The target is an Hpt domain-containing protein from an Anaerolineales bacterium: MTEIMQELTGIGDRTPDEPLDFGRLTQTLGNELVEQLPFLLGSLLDEVPVQMSQIGYAIKADAWPEGVRMAHGLKGTSRWFAADALELAALELEEACRVENLHAAERGLLKVKLEAARLREWLERYTAHS

The starting antibody Fv, numbered sequentially along each chain: VH: EVQLVESGGGLVQPGGSLRLSCAASGLTLSDYYMRWVRQAPGKGLEWVSLIDGSGSTWYADSVKGRFIISRHNSKNILYLQMNSLRAEDTAVYFCAREGPRDIMDVWGQGTAVTVSA VL: DIQLTQSPSFLSASVGDRVTITCRASQGIIIFLAWYQQKPGRAPKLLIYAATKLQSGVPSRFSGSGSGTVFTLTISSLQPEDFATYYCQQFKYDPWTFGQGTKLEIK

In silico complex, binder last:
């Protein structure tokens, strides 16, 4: 049995490195939407590179309020899918934009990129075993 | 009990000004994104303005340059200063809290603004 | 801006009927759609959030479904207090936008 099957068999149970709290996701979305998870979470993840590019452009153009608003949206979306690590990265990015700290915003963008990649790998494994 | 109460609406001539107030109880305004939403008589809902906890503000294109959203933290009151009013600004104005789920979950009762000669 | 189009714009129905209101978004909004009820002279009241989640205190005869671009609000057995105008609202993209409304009247 693969390591992925072991990580996915415990609804409401998760490992320390899991990018998504599946138990809380199921409680939040309900079974009907969880059946659509590859489509819904896939749609979220497909948008992240575009959102990061838009935030990066806003920062370089000194449009910090635009960066705040876009990071806020990513944070909210991540929360709905119980993607705590991505949510935290988006929160840090939002705060960095609010205080107009370029270095913190660039670190936040890197964290968003990394956590989105972890979540995408999780989704690929989830979809492959469903 | 969480409550938002708008006031300051009334009848005003085109080109005039009004300041709307939204008094909050049971919540601290600076913890939330706060919004103004308006509804013209017999029409749908339209977003007007937004302020976040740090004081950053956003406006609908139809009101940019004429309306100013602001907040008095110690009084816990949200304001909408409306200048250069036009007939199309005639509406009931609601304040609303963007709650922890990023949705407008608490609304005030609304205050009516009529812009007429 | 995301355009939300509700259908029908006007609906006449009797107490006890099952009614369905559709909201279509001009682009995908995943699950980030809310439904509101508004009675004359009153503020909008949140019914459904995140496409399918029933707000606390809202009767179970209300339900929401859909994802992506097409969403529905269903009232399973219409009650006298349900005659109102219903709005969908997307909260995925700024600016947040509302549907034009569906007025539900007694037949």
């Amino acid at each position: 049995m693969t390591e992925i099957m072991q990580e996915l068999t415990g609804i409401g149970d998760r490992t320390p490195d899991e990018p998504l709290d599946f138990g809380r996701l199921t409680q939040t979305l309900g079974n009907e939407l969880v059946e659509q998870l590859p489509f819904l979470l896939g749609s979220l993840l497909d948008e992240v590179p575009v959102q990061m590019s838009q935030i990066g452009y806003a920062i370089k153009a000194d449009a910090w309020p635009e960066g705040v608003r876009m990071a806020h949206g990513l944070k909210g979306t991540s929360r709905w899918f119980a993607a705590d690590a991505l949510e935290l990265a988006a929160l840090e990015l939002e705060e960095a934009c609010r205080v107009e700290n370029l270095h913190a915003a660039e670190r936040g963008l890197l964290k968003v990129k990394l956590e989105a990649a972890r979540l995408r790998e999780w989704l690929e494994r989830y979809t492959a075993h469903s | 009990e969480v409550q938002l109460v708008e006031s300051g609406g009334g009848l005003v001539q085109p080109g005039g000004s009004l300041r709307l107030s939204c008094a909050a109880s049971g919540l601290t305004l600076s913890d939330y994104y706060m919004r103004w939403v308006r509804q013209a008589p017999g029409k749908g809902l339209e977003w007007v303005s937004l302020i976040d906890g740090s004081g950053s503000t956003w406006y609908a294109d139809s009101v940019k340059g004429r309306f100013i959203i602001s907040r008095h933290n110690s009084k816990n009151i949200l304001y909408l200063q409306m200048n250069s009013l036009r007939a199309e600004d005639t509406a009931v104005y609601f304040c609303a809290r963007e709650g922890p789920r990023d949705i407008m979950d608490v609304w005030g009762q609304g205050t009516a603004v009529t812009v007429s000669a | 801006d995301i355009q939300l189009t509700q259908s029908p714009s006007f609906l006449s129905a009797s107490v006890g009927d099952r009614v369905t209101i559709t909201c279509r978004a001009s682009q995908g909004i995943i699950i980030f759609l809310a439904w509101y009820q508004q009675k004359p002279g009153r503020a909008p009241k949140l019914l459904i959030y995140a496409a399918t989640k029933l707000q606390s205190g809202v009767p179970s005869r209300f339900s929401g479904s859909g994802s992506g671009t097409v969403f529905t609000l269903t009232i399973s057995s219409l009650q006298p207090e349900d005659f109102a105008t219903y709005y969908c609202q997307q909260f995925k993209y700024d600016p947040w936008t509302f549907g034009q409304g569906t007025k539900l009247e007694i037949k």

All structures and outcomes here are computed rather than measured, so read every effect on binding as a prediction.

After light-chain I30T and K92Y, predicted affinity is much lower than for the starting design, which remains the parent sequence. In the parent, I30 rests against target L40, S43, L44 and F81, while K92 forms a salt bridge with target E47. The mutant cannot be placed reliably on the target. A polar threonine beside that hydrophobic patch could be responsible, as could the missing positive charge.

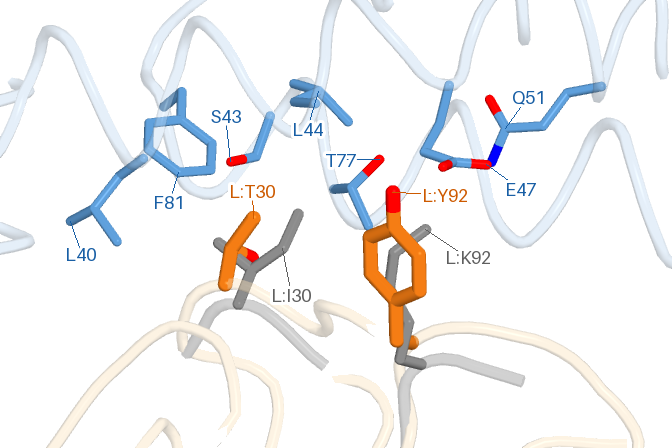
Light-chain I30T and K92Y near target L40, S43, L44, E47 and F81, with old side chains gray, new ones orange and target residues blue. Throughout, dashed lines are the polar contacts of just the one model drawn; some don't hold up in repeat predictions, and the text doesn't count them.

For the heavy-chain S54W and W58Y mutant, predicted affinity falls relative to the parent sequence. Position 54 still touches target R98, and Y58 keeps contact with target R69 while trading packing against P65 for a hydrogen bond to its backbone. The cost may lie elsewhere: heavy-chain Y33 loses its hydrogen bonds to target E94 and R98, and heavy-chain E98 its bond to target H72.

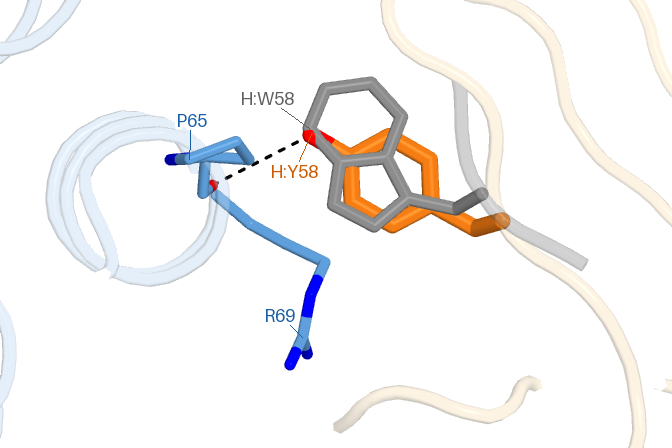
Heavy-chain W58Y beside target P65 and R69.

The light-chain F91I and Y93L mutant falls far short of the parent sequence in modelled binding. Originally, F91 only grazes target W80, whereas Y93 lies against target E47 and hydrogen-bonds to it. Leucine's side chain cannot make that bond, which may matter, but the mutant's position is too uncertain to reveal its contacts.

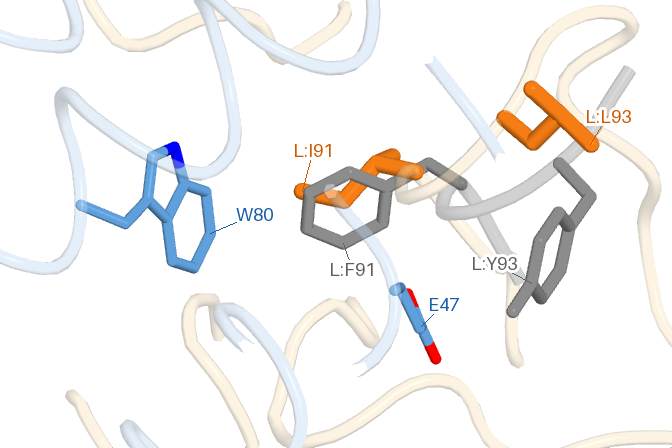
Light-chain Y93L and F91I with target E47 and W80.

With heavy-chain D52N and light-chain D94Y, the complex is predicted to bind far less tightly. The parent's aspartates form salt bridges with target R98 and R69, respectively. No dependable binding geometry emerges without them, suggesting that at least one of these charge pairs is important.

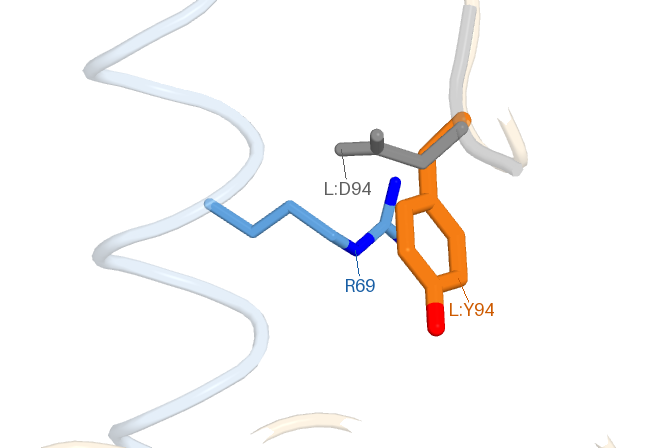
Light-chain D94Y next to target R69.

The next mutation is heavy-chain M104L, and the computed verdict is roughly neutral for binding. Neither side chain touches the target consistently. Elsewhere, heavy-chain D102 gains a hydrogen bond to target H72, heavy-chain Y33 loses its bonds to target E94 and R98, and light-chain I31 parts from target F81. The parent sequence keeps its methionine.

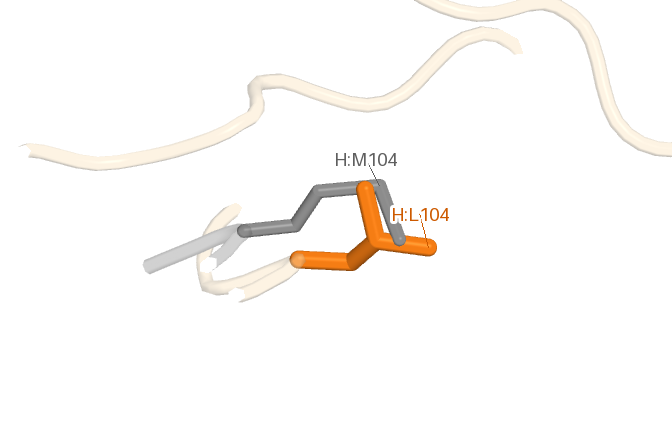
Heavy-chain M104L, with no target residue near enough to draw.

For binding to the target, light-chain F32L is predicted to be strongly detrimental. The parent's phenylalanine sits against target T77, W80 and F81, while the mutant has no well-defined placement. A flat ring probably fits this aromatic surface better than a smaller, branched side chain does.

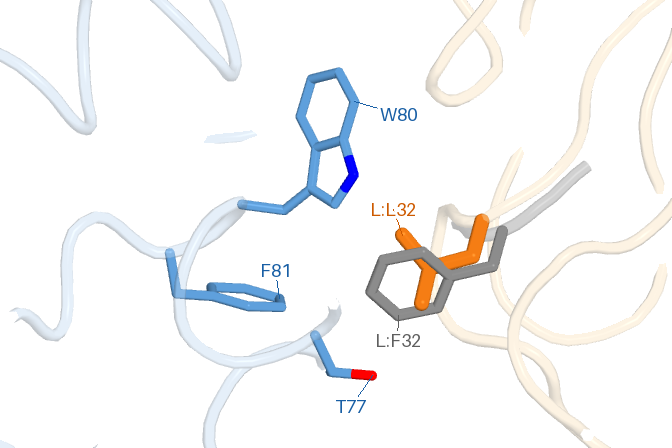
Light-chain F32L among target T77, W80 and F81.

After heavy-chain Y33T, predicted affinity is about the same. Tyrosine leans on target H72 and hydrogen-bonds to E94 and R98, whereas threonine makes no lasting contact. Hydrogen bonds from heavy-chain E98 to target H72 and from the heavy-chain P100 backbone to target R79 also disappear. Such bonds may add little net benefit when water can replace them. The mutation is not carried forward.

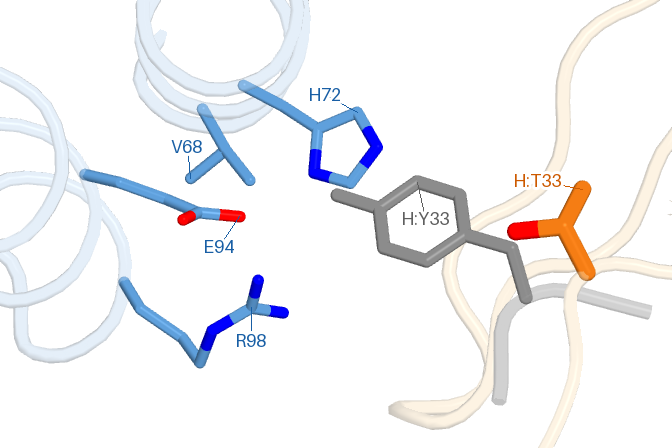
Heavy-chain Y33T with target V68, H72, E94 and R98.

For the mutant combining heavy-chain P100E and light-chain I31M, predicted affinity rises sharply. M31 keeps isoleucine's contacts with target L33, L40 and F81 and also reaches W80. E100 has no stable target partner and loses proline's backbone hydrogen bond to target R79, while light-chain I30 and F32 lose contact with target F81. The reach of the flexible, hydrophobic methionine is a plausible explanation, although the paired change cannot isolate it. Both mutations enter the parent sequence.

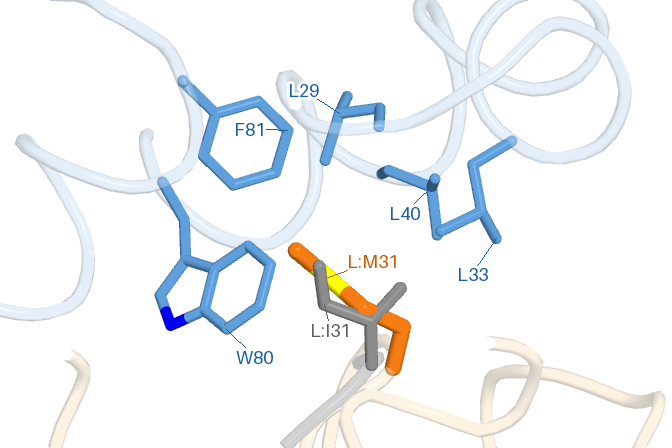
Light-chain I31M among target L29, L33, L40, W80 and F81.

The light-chain K53L mutant outperforms this new parent sequence in modelled binding. Lysine's hydrogen bond to the backbone of target T28 gives way to leucine packing against target W80, and neighbouring light-chain T52 gains contact with target L33. Covering the large indole ring appears to be worth more than the polar bond. K53L is carried forward.

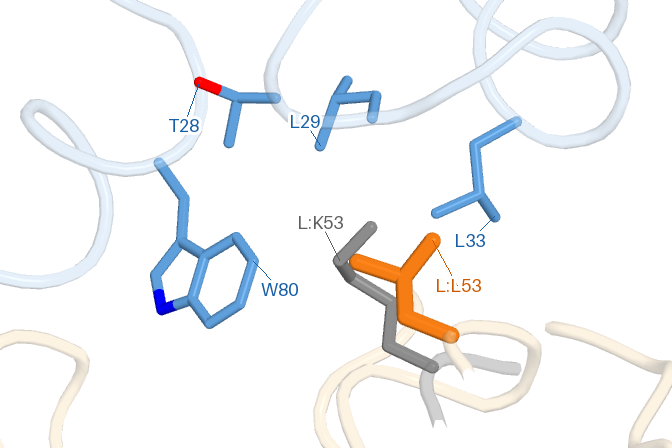
Light-chain K53L near target T28, L29, L33 and W80.

With light-chain F32N, the complex is expected to bind far less tightly than the parent's. Phenylalanine presses against target T77 and W80, but asparagine merely brushes T77. Heavy-chain Y33 and R101 also lose hydrogen bonds to the target. A small polar amide seems a poor replacement for the ring's broad nonpolar face.

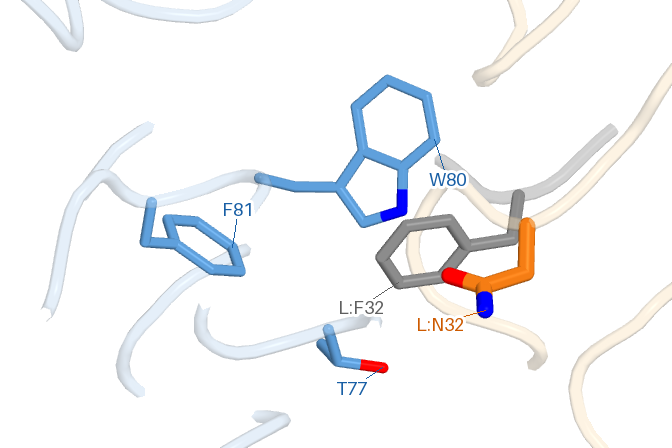
Light-chain F32N beside target T77, W80 and F81.

The next mutant pairs light-chain I30L with M31I, and the computed verdict is destabilizing for binding. L30 retains target L40 and L44 but loses S43, while I31 picks up target L29 and gives up W80. Light-chain F91 also leaves target W80, and new packing elsewhere does not compensate. This fits a preference for methionine at position 31, though I30L may share the blame.

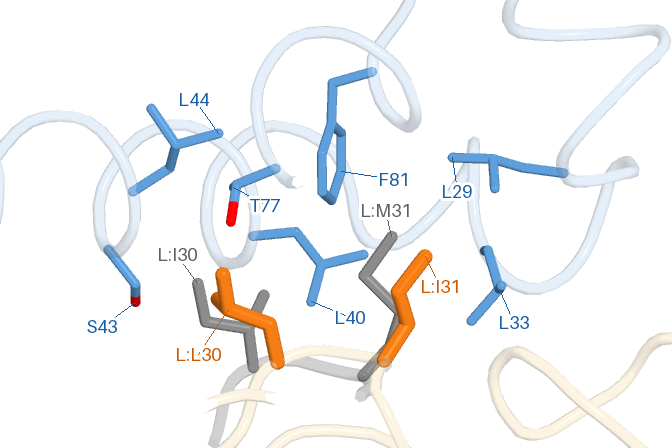
Light-chain M31I and I30L with target L29, L33, L40, S43, L44, W80 and F81.

For predicted binding, light-chain F32L is detrimental in the current parent sequence too, though less severely than before. Leucine touches target T77 and W80 as phenylalanine does, but light-chain M31 loses target L40. Together with the asparagine result, this suggests that position 32 needs the ring's size and shape as well as its hydrophobicity.

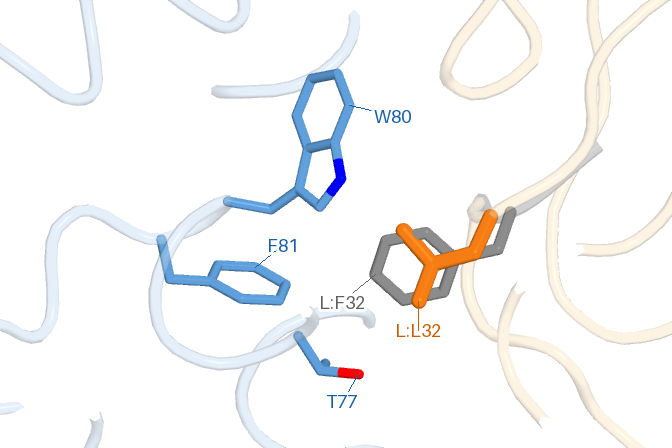
Light-chain F32L alongside target T77, W80 and F81.

After heavy-chain Y33W and D102L, predicted affinity is higher. W33 gives up tyrosine's hydrogen bond to target H72 but spreads across V68, R69 and H72. L102 settles against target H72 and G76, which aspartate hardly reached. Heavy-chain W58 also gains packing and a hydrogen bond at target P65. Broader nonpolar coverage of this helix probably helps, though neither mutation can be credited alone. Both join the parent sequence.

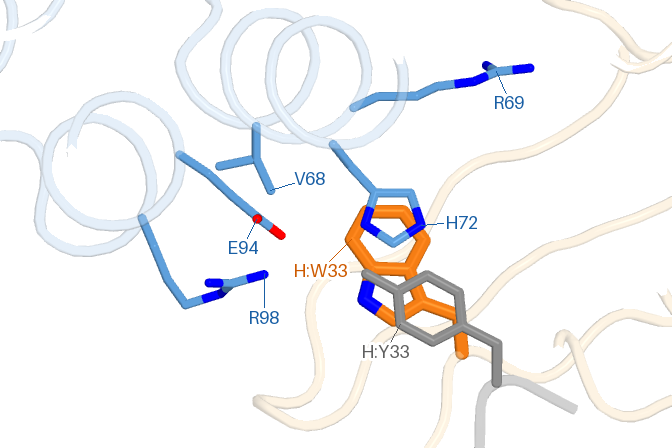
Heavy-chain Y33W with target V68, R69, H72, E94 and R98.

For the heavy-chain W58F and L102N mutant, predicted affinity falls. F58 still touches target P65 and R69, but it loses V68 and lacks the indole NH for bonding to the P65 backbone. N102 replaces leucine's packing with a hydrogen bond to target H72. Heavy-chain D52 and S54 also lose their polar links to target R98, so the decline may have several causes.

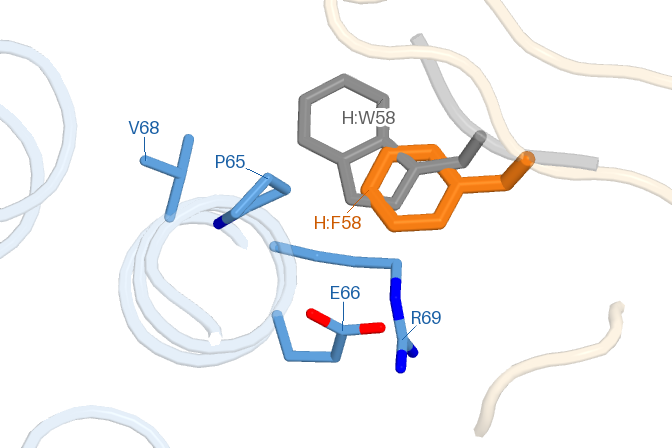
Heavy-chain W58F near target P65, E66, V68 and R69.

The heavy-chain R101G mutant roughly parallels the parent sequence in modelled binding. Glycine loses arginine's packing against target R79 and W80 but preserves the backbone hydrogen bond to W80, which needs no side chain. A new salt bridge between heavy-chain E100 and target R79 may offset the loss. The parent keeps R101.

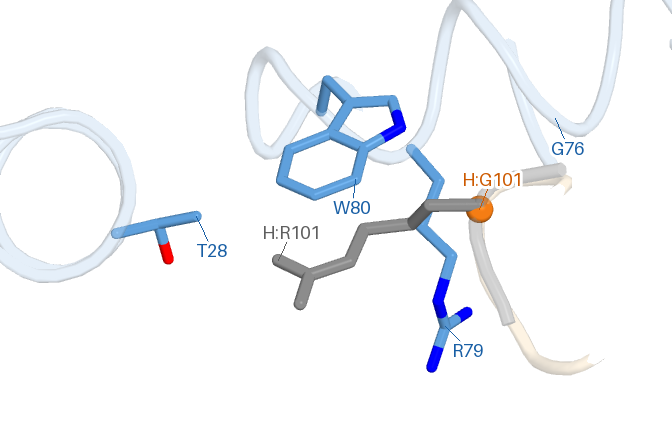
Heavy-chain R101G beside target T28, G76, R79 and W80.

With heavy-chain W33Y and S54D, the complex is predicted to bind less tightly. Y33 hydrogen-bonds to target H72 and E94 but no longer covers V68 or R69. D54 exchanges serine's hydrogen bond to target R98 for a salt bridge, yet also lies close to the negatively charged target E95. Lost packing, charge repulsion or both could outweigh the new bonds, and neither mutation is kept.

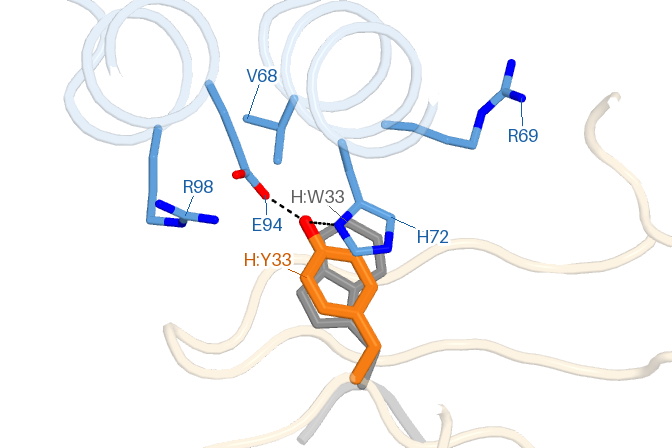
Heavy-chain W33Y with target V68, R69, H72, E94 and R98.

The best design overall carries heavy-chain Y33W, P100E and D102L with light-chain I31M and K53L, and is predicted to bind far better than the starting antibody: VH: EVQLVESGGGLVQPGGSLRLSCAASGLTLSDYWMRWVRQAPGKGLEWVSLIDGSGSTWYADSVKGRFIISRHNSKNILYLQMNSLRAEDTAVYFCAREGERLIMDVWGQGTAVTVSA VL: DIQLTQSPSFLSASVGDRVTITCRASQGIIMFLAWYQQKPGRAPKLLIYAATLLQSGVPSRFSGSGSGTVFTLTISSLQPEDFATYYCQQFKYDPWTFGQGTKLEIK

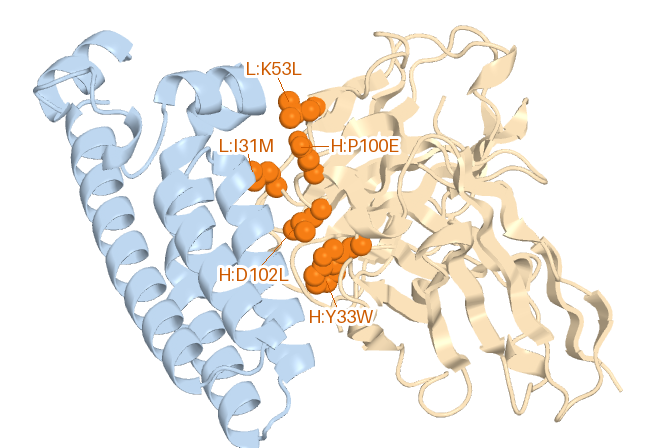
The whole final complex, with the target pale blue, the antibody pale orange and side chains that differ from the start as orange spheres.

The predictions favor a binder that surrounds target W80 and the nearby L33, L40, L44 and F81 with hydrophobic side chains. On the light chain, the clearest evidence supports phenylalanine at 32 and leucine at 53, since single mutations test both positions. Isoleucine at 30 and methionine at 31 extend the coverage, although their support comes from paired mutations, and light-chain Y49, A50 and F91 also line target W80.

Along the target's helical surface from P65 to G76, the predictions favor heavy-chain tryptophans at 33 and 58 and leucine at 102, again on paired evidence. They also favor keeping heavy-chain D52 opposite target R98, light-chain D94 opposite target R69, and a hydrogen-bond donor such as light-chain Y93 opposite target E47. Heavy-chain positions 101 and 104 tolerate the substitutions tried. The changes the predictions discourage are replacing the light-chain F32 ring with a smaller side chain, removing both arginine-facing aspartates, and trading broad hydrophobic contact for extra polar bonds.